# Tuning an antibody Fv against a Hymenobacter AIG2-like protein

The target is a gamma-glutamylcyclotransferase AIG2-like domain-containing protein from Hymenobacter, or possibly one domain of it: MLGHLQFRALSPDEQTAYVFIYGTYLAQRYELEYGINLYHLDTFFCEVWVCQVQSEVVRLRSFTSRQPLLPYAALVRLPAL

The starting binder is an antibody Fv with heavy and light variable domains: VH: QVQLVQSGAEVKKPGSSVKVSCKASGGTLSEYDVSWVRQAPGQGLEWMGSIVHDLGIINYAQKFQGRVTITADESTSTAYMELSSLRSEDTAVYYCARALNPLDIHWGQGTLVTVSS VL: DIQMTQSPSSVSASVGDRVTITCRASQGIYIALNWYQQKPGKAPKLLIYAASRLQSGVPSRFSGSGSGTDFTLTISSLQPEDFATYYCQQAFPGYTFGQGTKVEIK

In silico complex, binder last:
Amino acid sequence: MLGHLQFRALSPDEQTAYVFIYGTYLAQRYELEYGINLYHLDTFFCEVWVCQVQSEVVRLRSFTSRQPLLPYAALVRLPAL
Amino acid sequence: QVQLVQSGAEVKKPGSSVKVSCKASGGTLSEYDVSWVRQAPGQGLEWMGSIVHDLGIINYAQKFQGRVTITADESTSTAYMELSSLRSEDTAVYYCARALNPLDIHWGQGTLVTVSS
Amino acid sequence: DIQMTQSPSSVSASVGDRVTITCRASQGIYIALNWYQQKPGKAPKLLIYAASRLQSGVPSRFSGSGSGTDFTLTISSLQPEDFATYYCQQAFPGYTFGQGTKVEIK
């Protein structure tokens, strides 16, 4: 499994492929016209942002902190403090 | 090399529950996520849910929401899947699977669960 | 959940034949599609990931194509060890498998 910095050095297409084989799908949320799929990648997380009108991936957002998980709190059980 | 060893075959009555174990040997369960997939006789594969080890985050397939419980015990390196309110259509081989390295997803040997009256 | 529909359900073929299996998603999944091979009594084996990328150790006669909703697995020249059941699996939101395509000897 790649570390977060190694993952971020990949191209967007490589990041997307990596997420779809090695990521564990956790949850989906919506924000405006976007569907956002959350994945866990061993030591970090990645959101895959999808334009719902065109069904295209428009953004990947990877992170190691827990604050970006807060929008998912009602959908999954988050780690304790 | 890490091996995934599942609990043995079980025969259950309708309405009961089954709990299948998946033990990692040669490594720790906390390093990897675990997925559960089943296969009814002569049928295709069906994802049931996954647990993000260490974090306790669990995602269940909608079909099984409310009937399936996935847990893990770090001290024994064992993941569990419990399916309640069993029906005859729950007769299947149940697999655990985990990504152990970037090139491989490792599968347990499967556990046959037979639900009959 | 996203439904995955494979076609055909089975194919009867001879060694050396070209075999094509299709998979359709009920909504767009970009390239988030994997192909698995399963032989009787064994766990599934990953062949193709991200629609078209060949897993290490998989023979080059296997190839995948497609994006969005329509995907294809091709075996360019069928070999004796390729008689198995093949599944597509989406990894976009959740994980759902197609119903499988059994490749049988003619």
């Amino acid at each position: 499994m790649l570390g977060h910095l190694q993952f971020r050095a990949l191209s967007p297409d490589e990041q997307t492929a990596y997420v779809f084989i090695y990521g564990t799908y956790l949850a989906q949320r919506y924000e405006l016209e976007y569907g956002i799929n959350l994945y866990h990648l061993d030591t970090f997380f990645c959101e895959v942002w999808v334009c719902q009108v065109q069904s295209e991936v428009v953004r990947l957002r990877s992170f190691t902190s827990r604050q970006p998980l807060l929008p998912y709190a009602a959908l999954v059980r988050l780690p304790a403090l | 090399q890490v091996q995934l060893v599942q609990s043995g075959a079980e025969v259950k009555k309708p309405g009961s529950s089954v709990k299948v174990s998946c033990k990692a040997s040669g490594g720790t369960l906390s390093e990897y996520d675990v997925s559960w997939v089943r296969q009814a006789p002569g049928q295709g594969l069906e994802w049931m849910g996954s647990i993000v080890h260490d974090l306790g985050i669990i995602n269940y397939a909608q079909k099984f929401q409310g009937r399936v419980t996935i847990t893990a015990d770090e001290s024994t390196s064992t993941a569990y899947m419990e399916l309640s309110s069993l029906r005859s259509e729950d007769t299947a081989v149940y697999y655990c699977a985990r990504a152990l390295n970037p090139l491989d997803i490792h599968w347990g040997q499967g556990t046959l669960v037979t639900v009959s009256s | 959940d996203i439904q995955m529909t494979q076609s055909p359900s089975s194919v009867s073929a001879s060694v050396g034949d070209r075999v094509t299996i299709t998979c359709r998603a009920s909504q767009g999944i970009y390239i988030a599609l994997n192909w698995y091979q399963q032989k009787p009594g064994k766990a599934p084996k990953l062949l193709i990931y991200a629609a078209s990328r060949l897993q290490s150790g998989v023979p080059s006669r296997f190839s995948g194509s497609g994006s969005g909703t329509d995907f294809t697995l091709t075996i360019s020249s069928l070999q004796p060890e390729d008689f198995a059941t093949y599944y597509c699996q989406q990894a976009f939101p959740g994980y759902t498998f197609g119903q499988g395509t059994k490749v049988e000897i003619k």

The target site combines a helical patch (Phe20, Ile21, Tyr22) with strands carrying Thr24, Tyr25, Leu26, Tyr39, Phe45, Val50 and Val57. It offers aromatic and aliphatic surface, along with backbone groups available for hydrogen bonding.

All structures and binding outcomes here are computed rather than measured. Binder residues are marked heavy or light, and other numbered residues belong to the target. Numbering runs sequentially along each chain, without an antibody scheme. Each design makes one substitution in the parent sequence, meaning the best design so far.

## 1. Heavy D33Y

Q: Heavy Asp33, in CDR-H1, rests against target Thr24 and hydrogen-bonds to both Thr24 and His40. Does D33Y make this a better binder?

A: No, it's predicted to be about the same, so the parent sequence stays. Tyrosine gives up the hydrogen bonds and packs against Thr24 and Leu26. The added packing may simply offset the lost polar contacts.

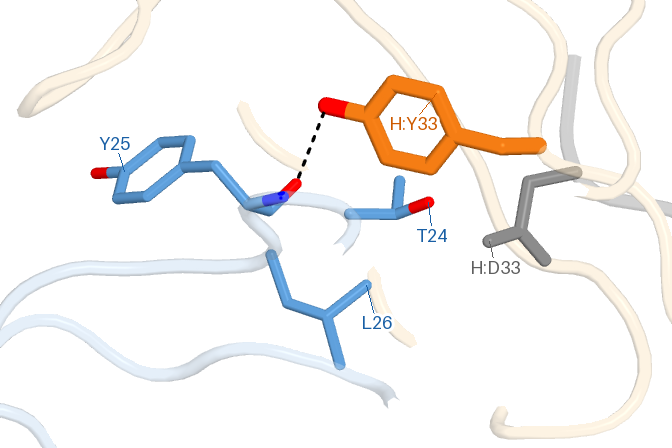
Heavy D33Y, with the old binder laid onto the new pose, shows the old side chain in gray, the new in orange and target Thr24, Tyr25 and Leu26 in blue. In every panel, a dashed line is a polar contact in that particular model; the description keeps to bonds found in a majority of the models.

## 2. Light Y95R

Q: Light Tyr95, in CDR-L3, lies against target Tyr25 and hydrogen-bonds to its backbone. Is Y95R an upgrade over the parent sequence?

A: No, it's a predicted downgrade. The variant has no reliably modelled pose, so its contacts are unknown. A flexible, charged arginine is plausibly a poor replacement for a ring that both packs and positions a hydroxyl.

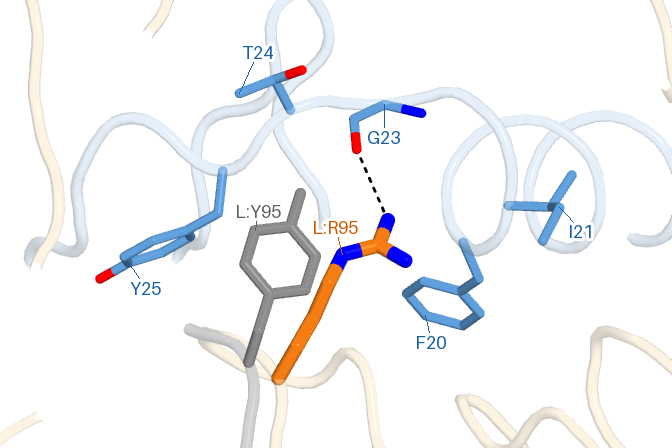
Light Y95R is shown with target Phe20, Ile21, Thr24 and Tyr25.

## 3. Light Y30H

Q: Light Tyr30, in CDR-L1, touches target Thr16 and Phe20. How is binding affected by Y30H?

A: It isn't, really, according to the prediction. Histidine keeps Phe20 and exchanges Thr16 for Val57, suggesting that a smaller ring can do similar work here. The parent sequence keeps its tyrosine.

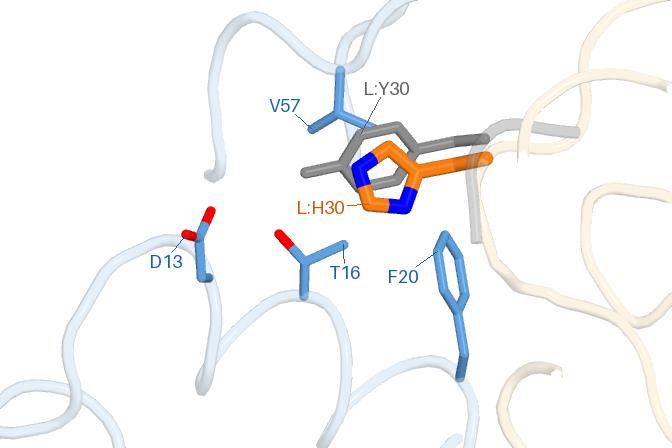
Light Y30H appears beside target Asp13, Thr16, Phe20 and Val57.

## 4. Heavy L103F

Q: Heavy Leu103, in CDR-H3, only grazes target Tyr22. Would the antibody bind better or worse after L103F?

A: Neither; binding is expected to be similar. Phenylalanine finds no lasting contact with the target, so its extra hydrophobic surface probably goes unused.

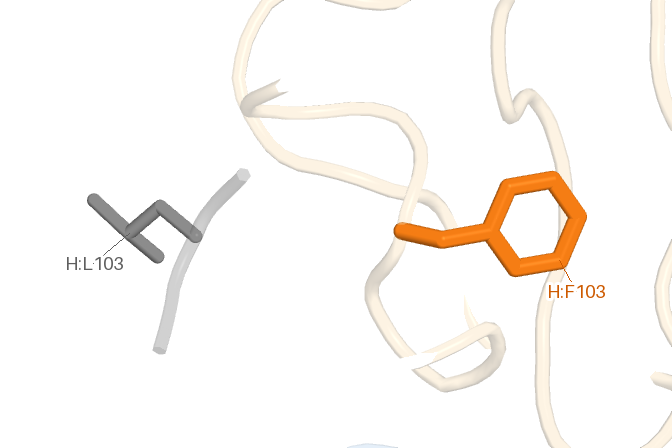
Heavy L103F is shown with the old binder laid onto the new pose and no target residue near enough to draw.

## 5. Light Y95D

Q: Light Tyr95 meets target Tyr25 through packing and a hydrogen bond to its backbone. Is there any binding penalty from Y95D?

A: Yes, a penalty is predicted. The pose is too uncertain to read contacts from, but aspartate is short and charged, and likely cannot reproduce tyrosine's reach or packing surface.

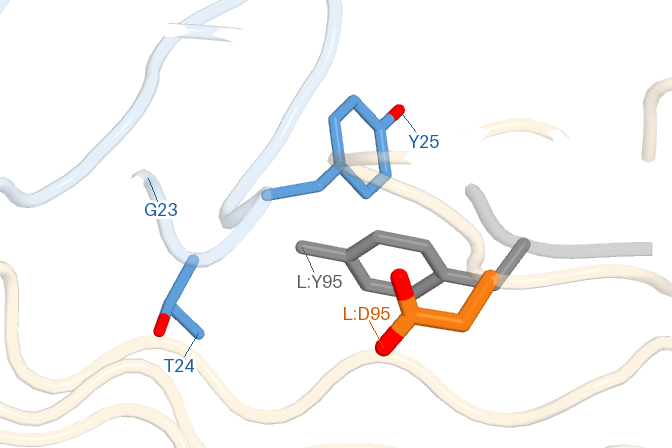
Light Y95D, laid onto the earlier pose, appears with target Gly23, Thr24 and Tyr25.

## 6. Heavy N59D

Q: Heavy Asn59, in CDR-H2, sits against target Tyr25 and Leu26. Does binding get worse or better with N59D?

A: Worse, most likely, going by the prediction. No dependable pose emerges to explain why. Because aspartate is nearly the same shape as asparagine, one reasonable inference is that negative charge is unwelcome against these uncharged residues.

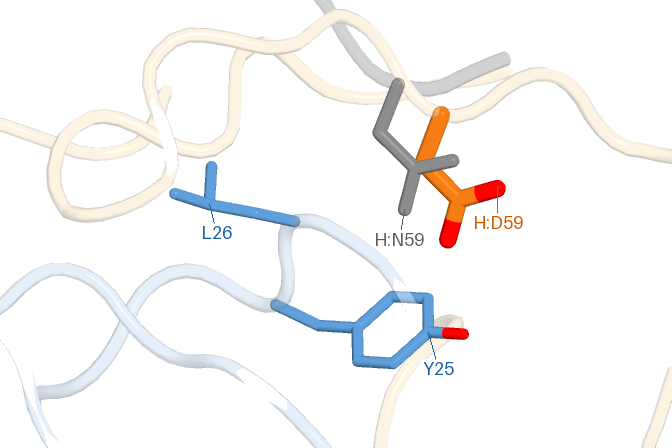
Heavy N59D, laid onto the earlier pose, appears with target Tyr25 and Leu26.

## 7. Heavy I57Y

Q: Heavy Ile57, in CDR-H2, contacts the target's hydrophobic Leu26, Phe45 and Val76. Does I57Y make this a better binder?

A: No, modelled binding is much the same. Tyrosine holds Leu26 and Val76 but loses Phe45, while heavy Asp54 takes over from heavy Leu55 in contacting His40. These exchanges appear to cancel, and isoleucine stays.

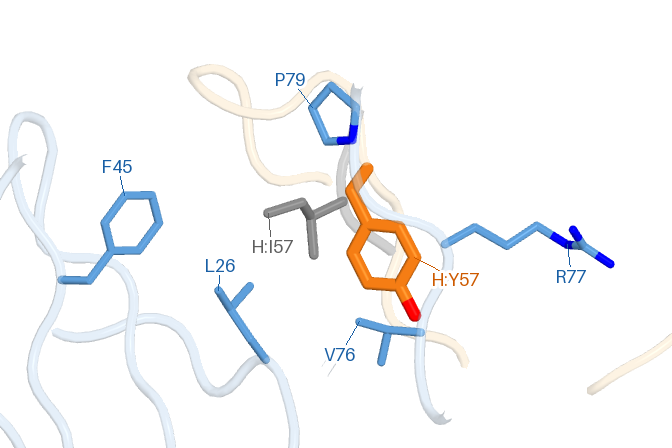
Heavy I57Y is shown with target residues including Leu26, Phe45 and Val76.

## 8. Light Y49N

Q: Light Tyr49, a framework residue next to CDR-L2, leans on target Ile21. Is Y49N an upgrade over the parent sequence?

A: Yes, it's a predicted upgrade, and it is carried forward. Asparagine still touches Ile21, so the immediate contacts do not explain the gain. A later model shows it hydrogen-bonding to the Ile21 backbone, hinting that a compact amide suits this part of the helix.

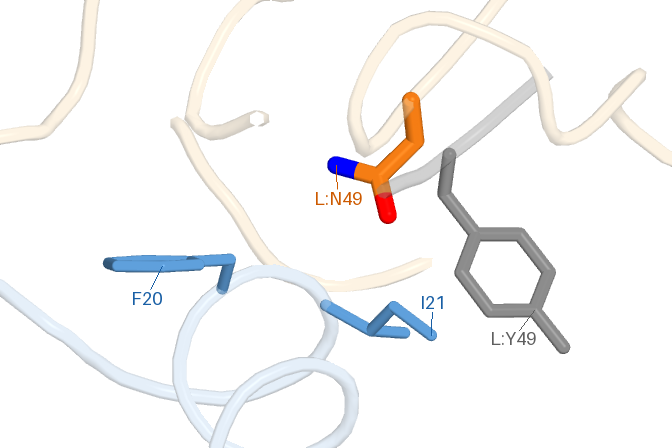
Light Y49N appears beside target Phe20 and Ile21.

## 9. Heavy D33L

Q: Heavy Asp33 packs against target Thr24 and makes hydrogen bonds to Thr24 and His40. With light Y49N in place, how is binding affected by heavy D33L?

A: Positively, and by a large predicted margin, so D33L joins the parent sequence. Leucine packs against Thr24 and Leu26. Nearby, the heavy Asp54 backbone gains a hydrogen bond to Arg66, and heavy Leu55 reaches Arg66 and Leu69. Some contacts go, including heavy Ile57 with Val76 and the light Phe92 backbone bond to Tyr39.

Tyrosine also touches Thr24 and Leu26 in design 1, without benefit, so removing the charge is probably not the whole explanation. Leucine's smaller aliphatic shape may let CDR-H2 settle better, though the two designs also have different parent sequences.

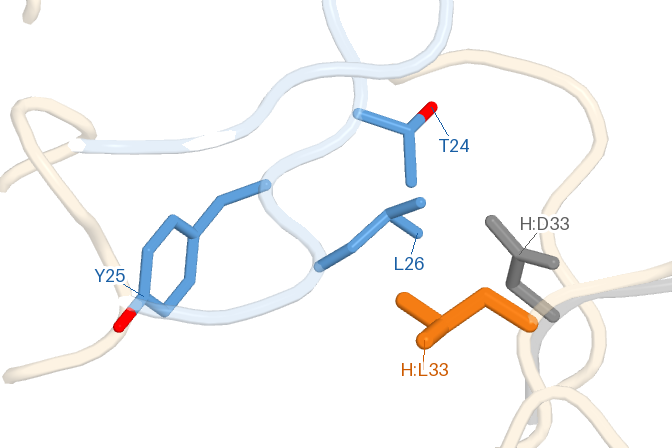
Heavy D33L, with the old binder laid onto the new pose, appears with target Thr24, Tyr25 and Leu26.

## 10. Light P93A

Q: Light Pro93, in CDR-L3, now touches target Tyr25 and Asn37. Would the antibody bind better or worse after P93A?

A: Better, as modelled, and the parent sequence takes it on. Alanine keeps Tyr25, while the backbone of neighbouring light Phe92 gains hydrogen bonds to Asn37 and Tyr39. Removing proline's ring may free the loop to make them. That apparently outweighs light Phe92 losing Val48 and Val50, and heavy Asn59 losing a bond to the Leu26 backbone.

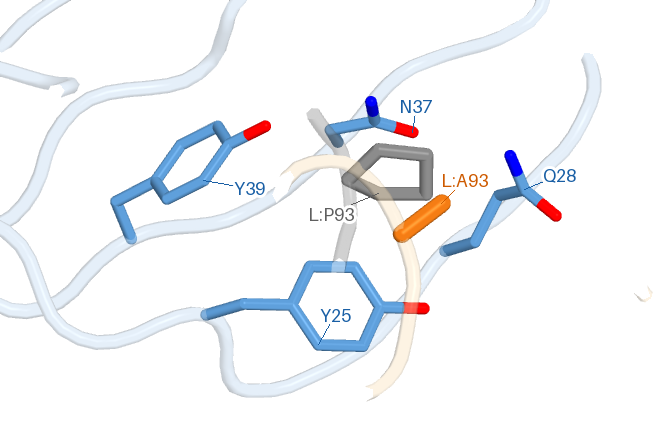
Light P93A is shown with target Tyr25, Gln28, Asn37 and Tyr39.

## 11. Heavy L103M

Q: In the current parent sequence, heavy Leu103 rests on target Tyr22. Is there any binding penalty from L103M?

A: None is predicted, and no bonus either. Methionine makes the same contact, as might be expected of a similarly sized hydrophobic side chain. Leucine is retained.

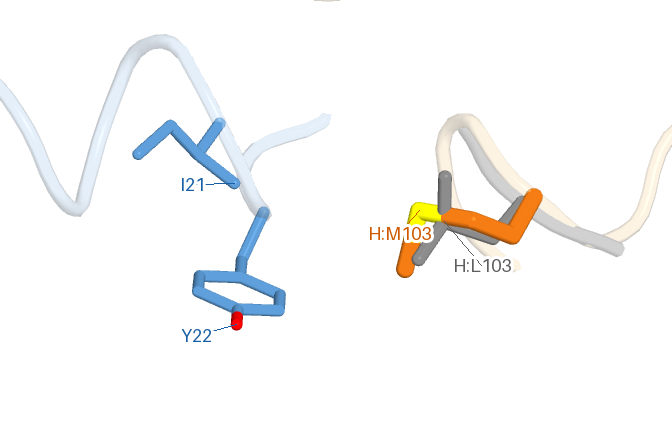
Heavy L103M appears beside target Ile21 and Tyr22.

## 12. Light F92K

Q: Light Phe92, in CDR-L3, packs against target Phe20 while its backbone bonds to Asn37 and Tyr39. Does binding get worse or better with F92K?

A: Far worse, the prediction says. Lysine keeps the backbone bond to Tyr39 but loses Phe20 and Asn37, and light Tyr30 lets go of Val57. The likely cost is replacing an aromatic ring with a charge beside a hydrophobic patch.

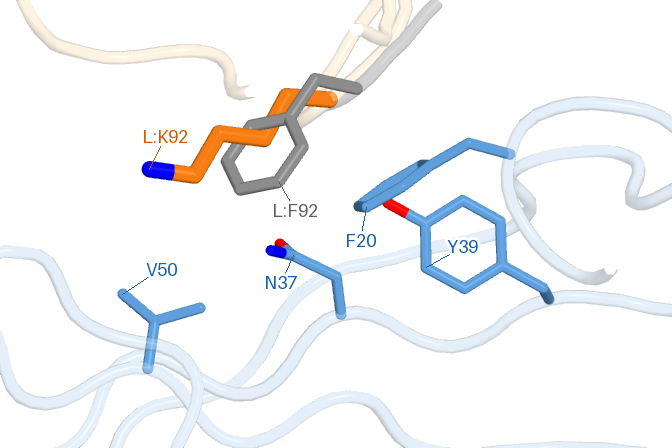
Light F92K is shown with target Phe20, Asn37, Tyr39 and Val50.

## 13. Heavy G56Y

Q: Heavy Gly56, in CDR-H2, makes a backbone-to-backbone hydrogen bond with target Ala74. Does G56Y make this a better binder?

A: No, computed binding is about the same, and glycine stays. The bond disappears and tyrosine merely brushes Ala73, suggesting that this contact with the target loop is dispensable or easily offset.

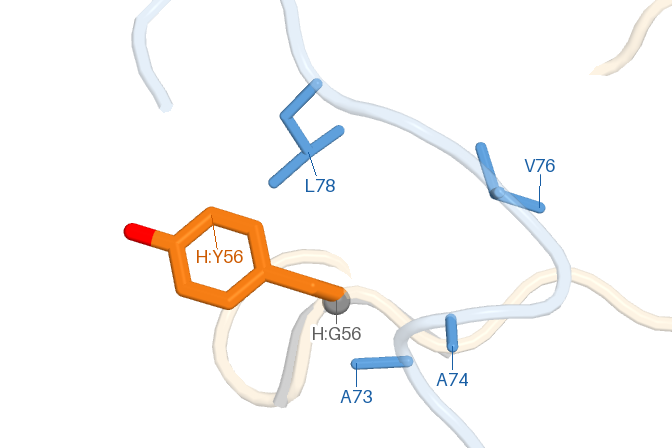
Heavy G56Y appears with target Ala73, Ala74, Val76 and Leu78.

## 14. Light R53G

Q: Light Arg53, in CDR-L2, lies against target Ile21 and hydrogen-bonds to Tyr22. Is R53G an upgrade over the parent sequence?

A: No, it's predicted to be a sideways move and is not kept. Glycine has no persistent target contact. Perhaps arginine's interactions only just repay the cost of ordering and partly desolvating its long side chain.

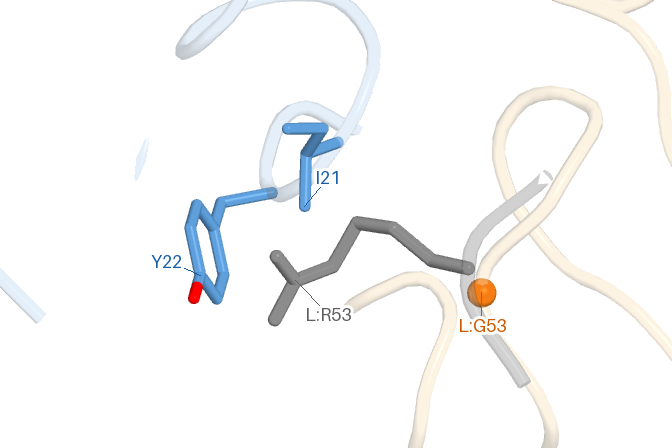
Light R53G is shown beside target Ile21 and Tyr22.

## 15. Light A50P

Q: Light Ala50, in CDR-L2, also touches target Ile21. How is binding affected by A50P?

A: Negatively, in the prediction. Proline still touches Ile21, but adjacent light Asn49 loses its hydrogen bond to that residue's backbone. Proline's restricted geometry may pull its neighbour out of position.

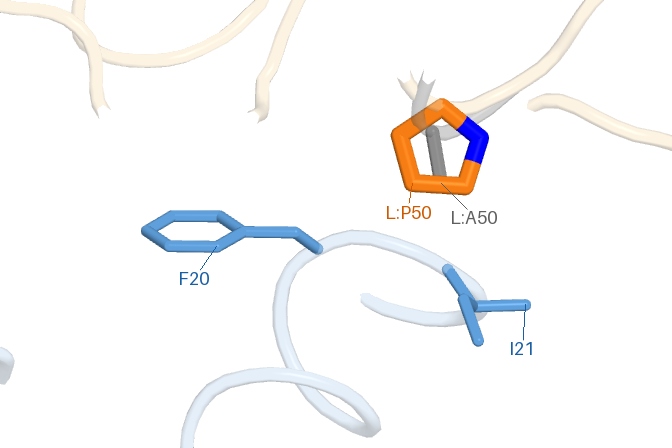
Light A50P appears with target Phe20 and Ile21.

## 16. Light Y95I

Q: Light Tyr95 still packs against target Tyr25 and bonds to its backbone. Would the antibody bind better or worse after Y95I?

A: Worse, as modelled. Isoleucine keeps contact with Tyr25 but cannot supply the hydrogen bond. Light Ala93 also loses Tyr25, and heavy Ile57 loses Leu26. Despite gains elsewhere, hydrophobic contact alone seems insufficient at this position.

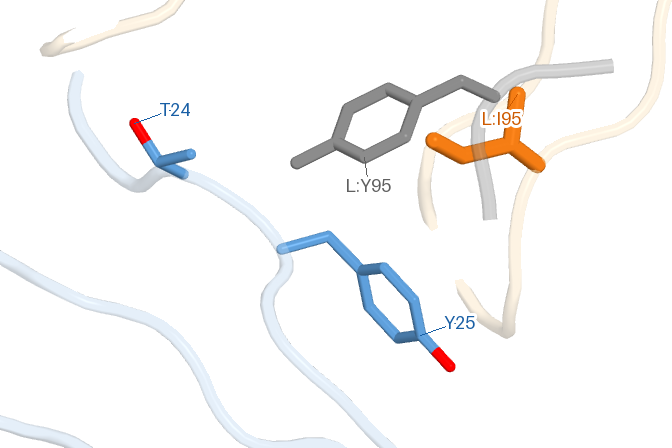
Light Y95I is shown with target Thr24 and Tyr25.

## 17. Light F92R

Q: Light Phe92 offers packing to target Phe20 and backbone hydrogen bonds to Asn37 and Tyr39. Is there any binding penalty from F92R?

A: Yes, a large predicted penalty. Like lysine, arginine retains only the backbone bond to Tyr39. New backbone bonds from light Ala91 to Tyr39 and light Gly94 to Tyr25 do not rescue it, supporting the idea that nonpolar packing against Phe20 matters here.

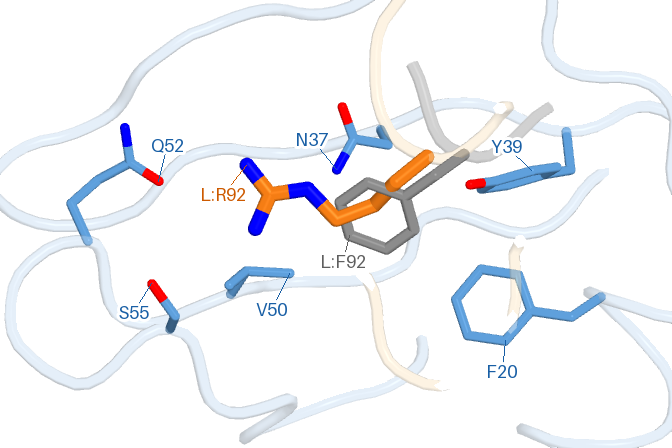
Light F92R appears with target residues including Phe20, Asn37, Tyr39 and Val50.

## 18. Light Y95S

Q: Light Tyr95 brings a ring and a hydroxyl to its contact with target Tyr25. Does binding get worse or better with Y95S?

A: It is expected to get worse. Serine makes no stable target contact. It has a hydroxyl too, but is probably too short to deliver it to the Tyr25 backbone.

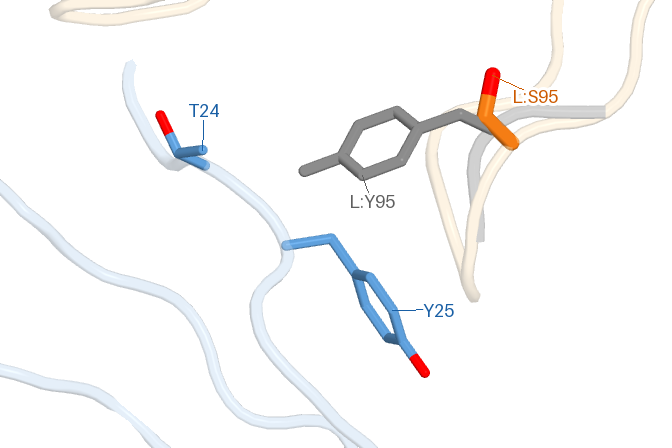
Light Y95S is shown beside target Thr24 and Tyr25.

## The resulting design

The best design combines heavy D33L with light Y49N/P93A. It has a confidently modelled interface and is predicted to bind far better than the starting antibody.

Its sequence is: VH: QVQLVQSGAEVKKPGSSVKVSCKASGGTLSEYLVSWVRQAPGQGLEWMGSIVHDLGIINYAQKFQGRVTITADESTSTAYMELSSLRSEDTAVYYCARALNPLDIHWGQGTLVTVSS VL: DIQMTQSPSSVSASVGDRVTITCRASQGIYIALNWYQQKPGKAPKLLINAASRLQSGVPSRFSGSGSGTDFTLTISSLQPEDFATYYCQQAFAGYTFGQGTKVEIK

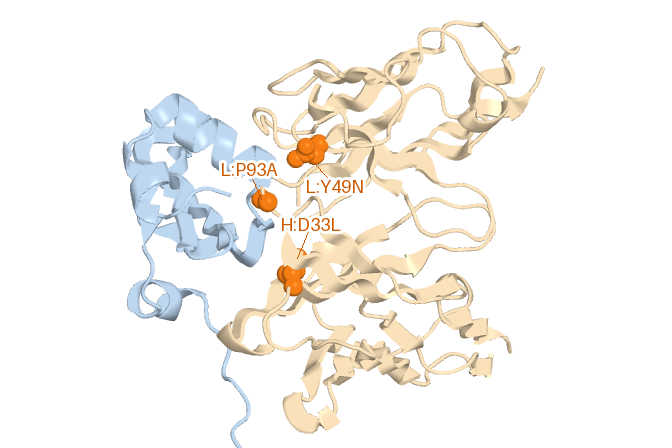
The whole final complex shows the target in pale blue, the binder in pale orange and the side chains changed from the start as orange spheres.

## What this target wants

The predictions favor aromatic anchors in CDR-L3: phenylalanine at light 92 against target Phe20, and tyrosine at light 95 to pack against Tyr25 and bond to its backbone. At heavy 33, they favor leucine against Thr24 and Leu26 over the original aspartate, whereas tyrosine brings no gain.

They also favor modest side chains that appear to support hydrogen bonds involving backbone. Asparagine at light 49 reaches the Ile21 backbone, and alanine at light 93 accompanies bonds from its loop to Asn37 and Tyr39. Heavy 56, 57 and 103 and light 30 and 53 tolerate the substitutions tried, without predicted benefit.

Above all, the predictions argue against lysine or arginine at light 92. They also disfavor charged, aliphatic or small polar replacements at light 95, aspartate at heavy 59 and proline at light 50.